The target is ferrous iron transport protein A from the Terrabacteria group.

Target sequence: MPLSLMRPGDQGHVLSLCECCPARQHLLELGFTPGTPIEFVRRAPLGDPLTVRIRGYLLSLRRHEADAVRVRRCPPDWDDAPQGE

Starting nanobody, numbered sequentially along the chain: QVQLVESGGGLVQPGGSLRLSCAASGFTLSEYWNYWVRQAPGKGPEWLSHMSNDGLLIKYTDSVKGRFTISRDNAKNTLYLQMNSLKPDDTAVYYCVALGIGEGGRYYWGQGTQVTVSS

Computed backbone of the complex, before any changes:
Amino acid sequence: MPLSLMRPGDQGHVLSLCECCPARQHLLELGFTPGTPIEFVRRAPLGDPLTVRIRGYLLSLRRHEADAVRVRRCPPDWDDAPQGE
Amino acid sequence: QVQLVESGGGLVQPGGSLRLSCAASGFTLSEYWNYWVRQAPGKGPEWLSHMSNDGLLIKYTDSVKGRFTISRDNAKNTLYLQMNSLKPDDTAVYYCVALGIGEGGRYYWGQGTQVTVSS
Repeated sequence: MPLSLMRPGDQGHVLSLCECCPARQHLLELGFTPGTPIEFVRRAPLGDPLTVRIRGYLLSLRRHEADAVRVRRCPPDWDDAPQGE
Repeated sequence: QVQLVESGGGLVQPGGSLRLSCAASGFTLSEYWNYWVRQAPGKGPEWLSHMSNDGLLIKYTDSVKGRFTISRDNAKNTLYLQMNSLKPDDTAVYYCVALGIGEGGRYYWGQGTQVTVSS
């Protein structure tokens, strides 16, 4: 899912960045690399900017930057119930 | 080859403490998201706590906040759950879970360890 669709308190990790996104290099330098843990902290009332926690620090992102980041949300869906029931 | 083995469960009185251990083999825990899940008789599984692969993001479900502490010793490749102020409602089988990174990442489950809180 795109990072821009996460909600406050959601955690996850980076899957990939949009290949053609103008912000790609900037996002990589900020630490948005595959496998990096991310927390969605808050969204401004108009939906821009977004605040995330990454690598231990807070960052503000524009919505179009967050749209370029694909994430896997954690905790998982309840469909992942324990196998050993 | 990939294995998670929980230990440290048992019978304890209300108000007591236990520390659960989850030893991983065949993979490195700090490359995975790590979780504790419990399942009480007749109930669905309950997500208790997790730690991100880099250890910087930690979360607890409301029912255990302030009583349980997740930690990891990367040198021993072992995840821990320190459980304090135990209540009868904490009686369950406790599972260690690891999630692989990426879209195709899989869940790996331990066999579970029984915790019983009773007088």

All structures and binding outcomes here are computed predictions, and none is a measurement.

Could you help me understand how L56→P in the binder affects recognition of the target? Predicted recognition suffers. L56, in CDR2, rests against the target's R55, and the proline mutant has no reliably modelled complex. Proline restricts the backbone and may distort the loop. The starting design remains the running best.

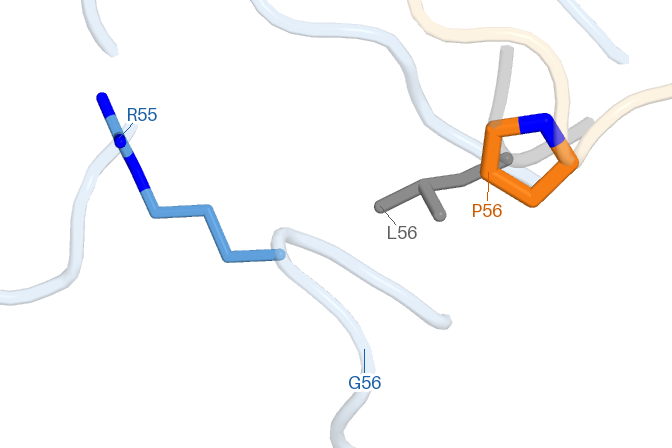
L56→P near the target's R55 and G56, with the old side chain gray, the new one orange and target residues blue. Each close-up shows one of several predicted models, with close polar atoms joined by dashes; only those that persist from model to model count as bonds in the text.

Consider Y32→H/E103→Y/Y107→K. Does it raise, lower or preserve binding? It raises predicted binding, and this mutant becomes the running best. In CDR3, E103 touches the target's L15 and forms a salt bridge with R70. Y103 gives up that bridge but packs on L15 and S16, hydrogen-bonds to S16 and bonds to R72 through its own backbone. Y107 only packs on the target's P76 and D80, whereas K107 pairs its positive charge with D80, lies against W78 and hydrogen-bonds to the D77 backbone. Position 32, in CDR1, has no steady contact either way. The new polar contacts plausibly help, though the mutations share the credit.

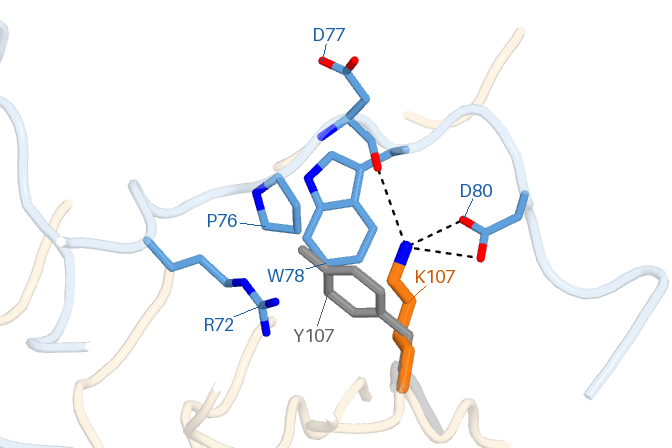
Y107→K beside the target's P76, D77, W78 and D80.

Should L56→Y/Y103→F be avoided? Yes, predicted binding drops sharply. Y56 loses leucine's contact with the target's R55. F103, lacking tyrosine's hydroxyl, no longer bonds to the target's S16 and only grazes L15 and R72. Either loss could matter.

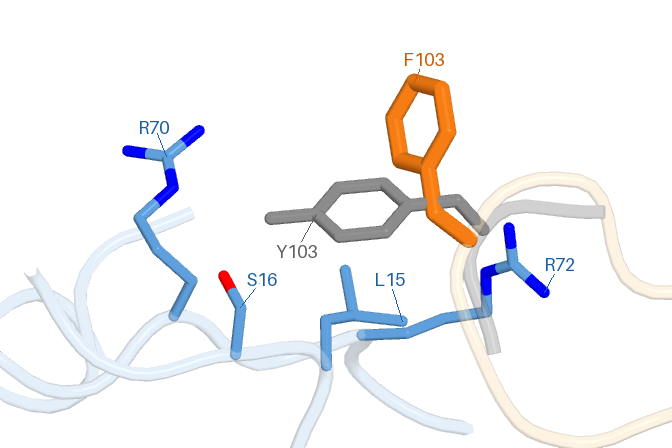
Y103→F with the target's L15, S16, R70 and R72.

I wonder what N53→Y/G105→S/K107→Y does to recognition. Predicted recognition suffers badly, and no dependable binding pose emerges. In the running best, N53 of CDR2 hydrogen-bonds to the backbone of the target's G35 and packs on P37, G105 brushes R72, and K107 pairs with D80. Losing the asparagine and lysine may cost useful polar contacts, but the effects cannot be separated.

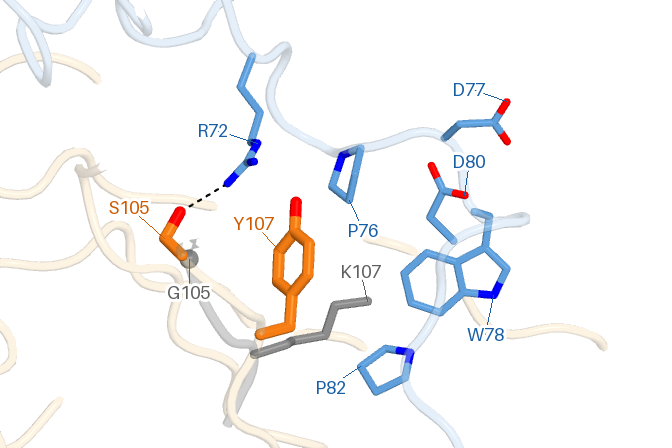
K107→Y and G105→S near the target's R72, D77, W78 and D80.

Take L99→E/I101→V. Does binding rise, fall or hold? It is predicted to rise, so both CDR3 mutations join the running best. E99 packs on the target's P76 as leucine does, and V101 keeps isoleucine's contacts with H13 and G35. These unchanged contacts do not explain the gain.

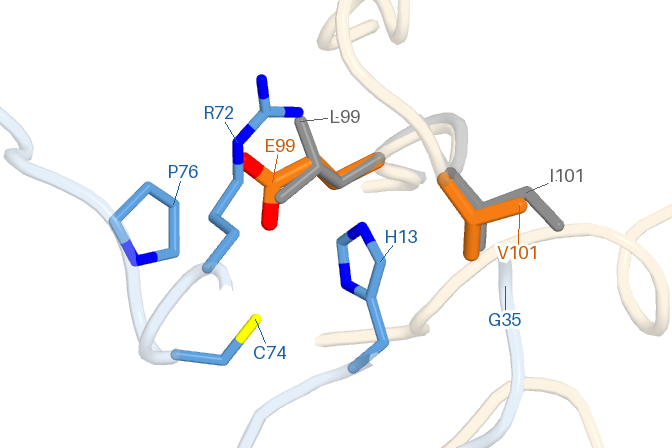
I101→V and L99→E with the target's H13, G35 and P76.

Is L56→W/Y103→F one to avoid? Yes, computed binding falls steeply. W56 keeps contact with the target's R55 and adds G56, while F103 retains only L15, losing the hydrogen bonds to S16 and R72. Phenylalanine has now fared badly with different partners, which suggests that the hydroxyl matters, although each mutant also puts a large ring at 56.

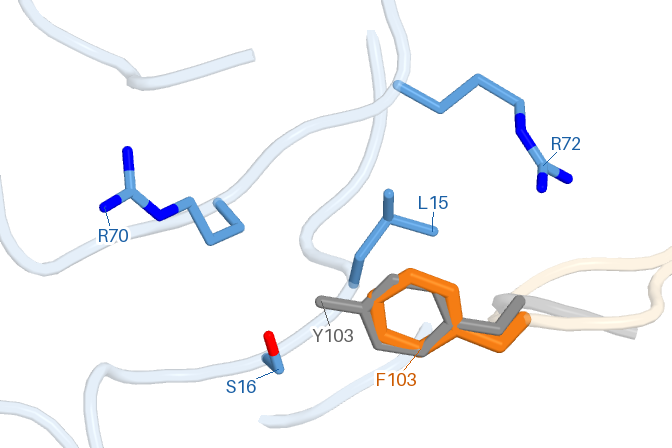
Y103→F beside the target's L15, S16 and R72.

Can you explain the effect of S52→I/V101→N/Y103→V on recognition? Predicted recognition is far poorer, with no trustworthy model of the complex. The mutations enlarge a small CDR2 residue that lies against the target's P37, put a polar amide where valine meets H13 and G35, and remove the tyrosine that bonds to S16. Any of these could be responsible.

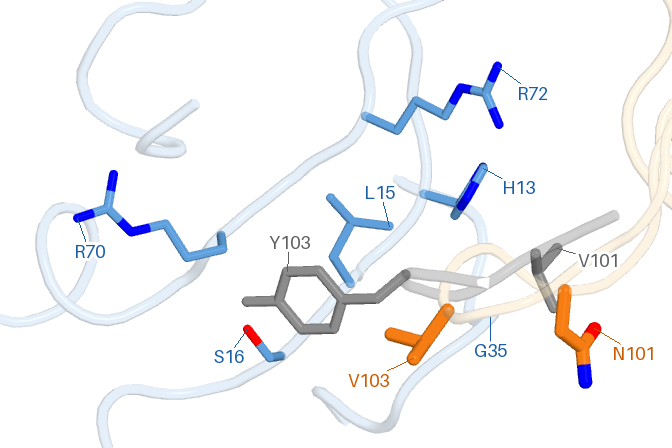
Y103→V and V101→N near the target's H13, L15, S16 and G35.

Consider S52→L alone. Does it strengthen, weaken or preserve binding? It greatly weakens predicted binding. Serine fits against the target's P37, but with leucine the binder cannot be placed with confidence. There is probably too little room here for a bulky side chain.

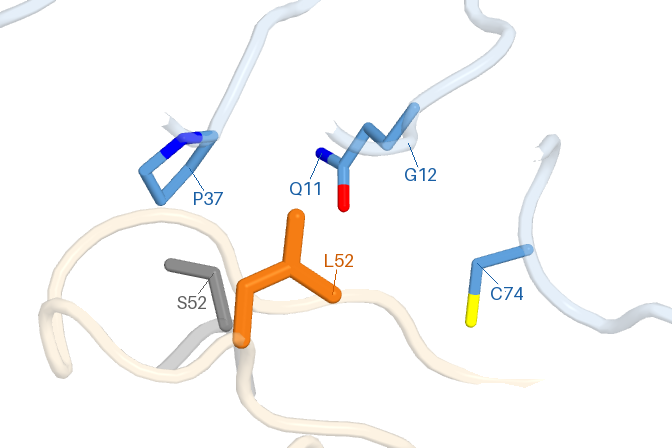
S52→L with the target's Q11, G12, P37 and C74.

Should D54→L be avoided? Yes, binding is expected to drop. This CDR2 position packs on the target's P37 with either residue, so the contacts leave the loss unexplained. Aspartate often stabilises turns and may help shape this loop.

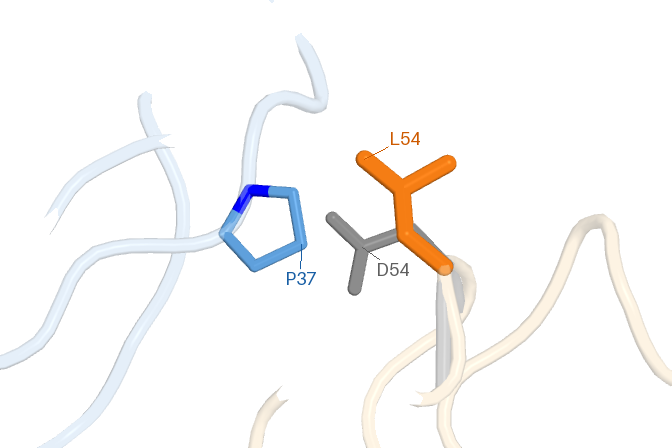
D54→L next to the target's P37.

How does D54→E/G100→S/Y103→P affect recognition? Modelled recognition deteriorates greatly. E54 still meets the target's P37, and S100 in CDR3, like glycine, hardly reaches H13 and R72. The visible change is at 103, where proline merely skims the target's L15 and R72 and loses the hydrogen bonds. It has neither a hydroxyl nor a backbone NH, making it a likely but unproven cause.

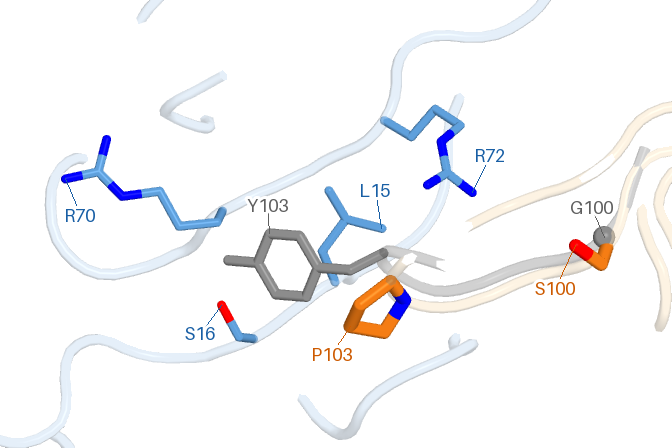
Y103→P and G100→S near the target's L15, S16 and R72.

Take H50→P/L56→T/G102→A. Is binding raised, lowered or preserved? Predicted binding is much lower, and the pose becomes uncertain. In the running best, H50 of CDR2 hydrogen-bonds to the target's Q11, L56 packs on R55, and the backbone of G102 in CDR3 bonds to H13 and R72. Proline cannot replace histidine's side-chain bond, and even alanine's methyl might disturb the close approach at 102, but no single cause is established.

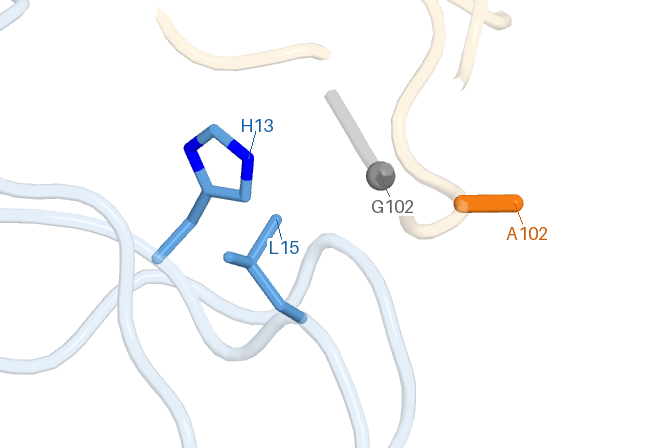
G102→A beside the target's H13 and L15.

Is D54→W/G105→D best avoided? Yes, predicted binding drops a long way. W54 extends from the target's P37 to T36 and R55, while D105, like glycine, scarcely contacts R72. The binder's V101 gains a backbone bond to H13, but G102 loses its bonds to H13 and R72, and framework Y95 leaves the target's P82. The wider packing apparently cannot make up for an unsettled CDR3.

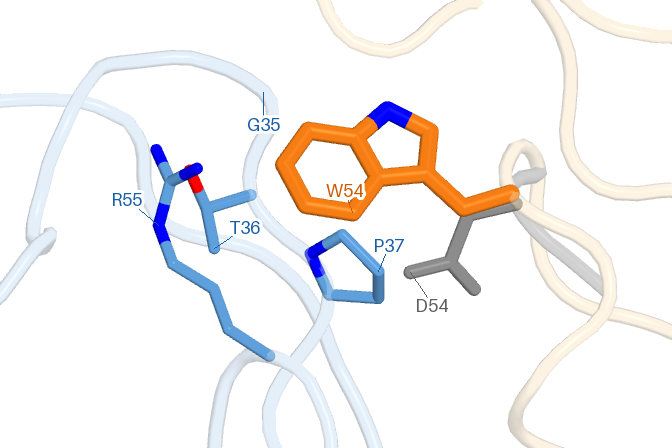
D54→W with the target's G35, T36, P37 and R55.

I wonder how well the binder recognises the target with Y35→M/G105→D. Less well, the prediction says. Y35, in CDR1, spans the target's P75, P76 and W78, whereas methionine reaches only C74, which the binder's H50 now also touches. D105 has no lasting contact, the binder's V97 leaves W78, and the backbone bonds from G102 to H13 and from Y103 to R72 disappear. A flat ring probably suits the target's prolines better. Both D105 mutants lose CDR3 backbone bonds, hinting that glycine helps the loop settle.

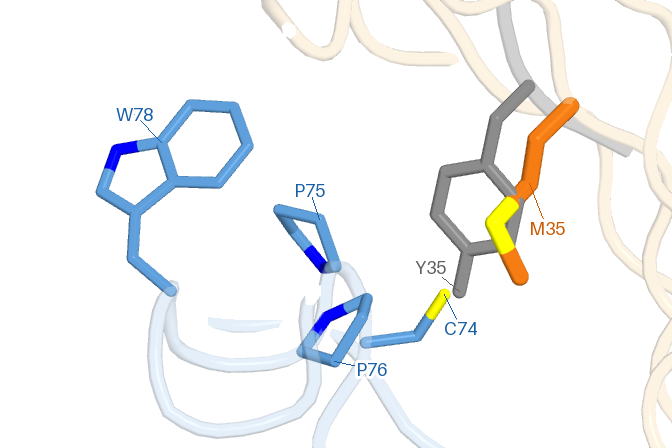
Y35→M near the target's C74, P75, P76 and W78.

Consider the reversion K107→Y on its own. Does it raise, lower or preserve binding? It lowers predicted binding. Tyrosine packs on the target's P76 and P82 but gives up the D80 salt bridge and the W78 contact. The binder's Y35 and V97 also leave W78, and Y95 leaves P82, while a new salt bridge from E99 to the target's R72 fails to compensate. This isolates a benefit of lysine, which seems to hold the target's acidic tail against the binder.

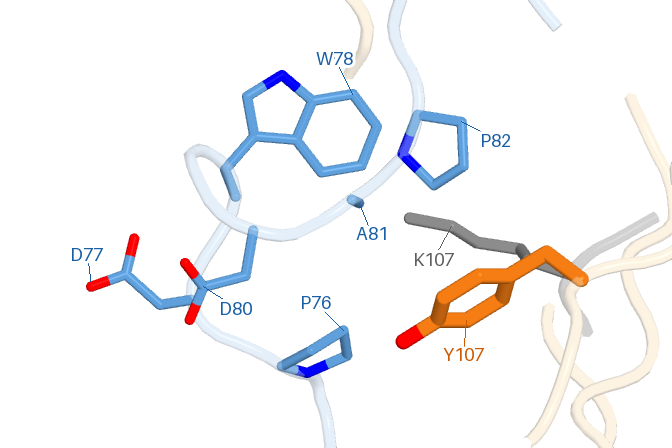
K107→Y with the target's P76, W78, D80 and P82.

Should S52→G be avoided? Yes, the predicted loss of binding is large. Glycine loses serine's contact with the target's P37. The binder's K59 also stops packing on Q11, and Y103 loses its backbone bond to R72, although E99 gains a salt bridge there. With leucine also faring badly, position 52 appears to need a side chain, but a small one.

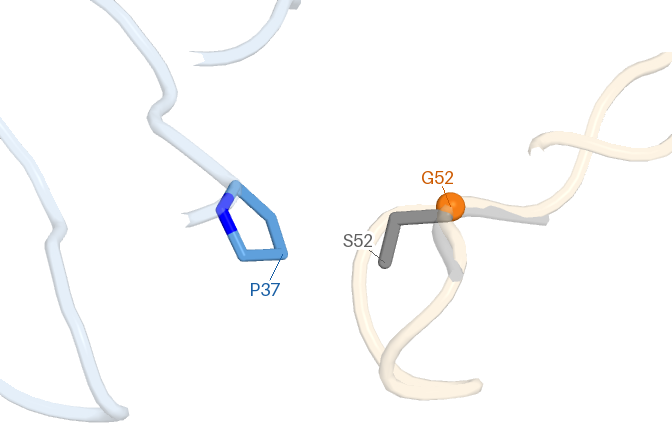
S52→G beside the target's P37.

Could you help me understand what G104→D does to recognition? Predicted recognition improves, and this mutant becomes the running best. G104, in CDR3, has no steady contact, and aspartate only brushes the target's R72. Elsewhere, framework W109 gains packing and a hydrogen bond with the target's D80. The benefit may come indirectly through loop shape, or from a negative charge near arginine, though no salt bridge appears.

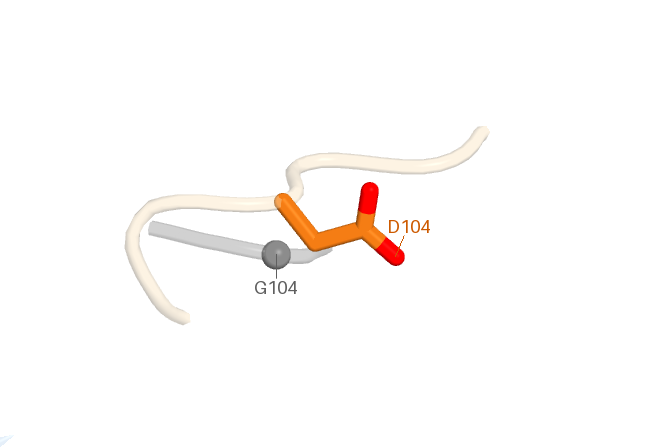
G104→D, with no target residue close enough to be drawn.

Take L57→R/E99→S. Does binding rise, fall or hold? It is predicted to fall heavily, leaving no convincing pose. L57, in CDR2, nestles among the target's Q11, P37, I38 and E39, and E99 packs on P76. Arginine could in principle pair with E39, but may be too long and polar for leucine's place. The serine could also contribute.

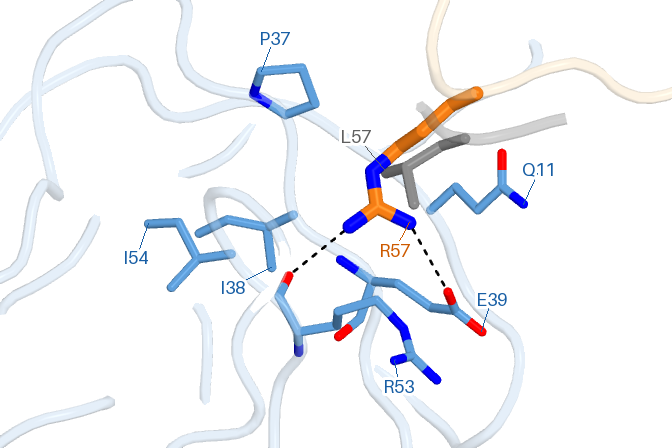
L57→R among the target's Q11, P37, I38, E39 and R53.

Which design comes out best overall? It is the one carrying Y32→H/L99→E/I101→V/E103→Y/G104→D/Y107→K, which has a confidently modelled interface and is predicted to bind far better than the start.

Its sequence is: QVQLVESGGGLVQPGGSLRLSCAASGFTLSEHWNYWVRQAPGKGPEWLSHMSNDGLLIKYTDSVKGRFTISRDNAKNTLYLQMNSLKPDDTAVYYCVAEGVGYDGRKYWGQGTQVTVSS

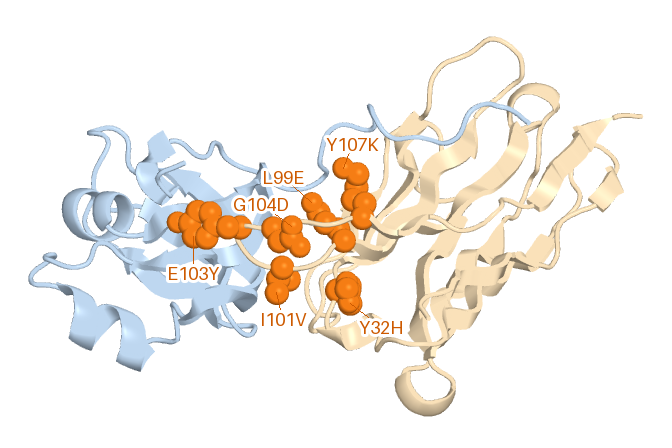
The whole final complex, with the target pale blue, the binder pale orange and side chains that differ from the start as orange spheres.

What does this target want from a binder? Around the target's Q11, G35 and P37, the predictions favor the original residues: aromatic W33, hydrogen-bonding H50, N53 and K59, small S52, D54 and hydrophobic L57, with L56 against the target's R55. Single mutations support the choices at 52, 54 and 56, while the others rest on contacts or combined mutations.

Along the target's H13, L15, S16 and R72, the predictions favor a CDR3 that bonds through its backbone, with compact V101, glycine at 102 and a hydroxyl-bearing ring at 103, followed by aspartate at 104. For the target's tail, from P75 to P82, they favor positively charged K107 opposite D80, and aromatic Y35, W47 and W109 against its prolines and W78.

The changes that the predictions argue against are proline at 56, leucine or glycine at 52, leucine at 54 and tyrosine at 107. Replacing Y103 or G105 also looks risky, though those losses always come alongside other mutations.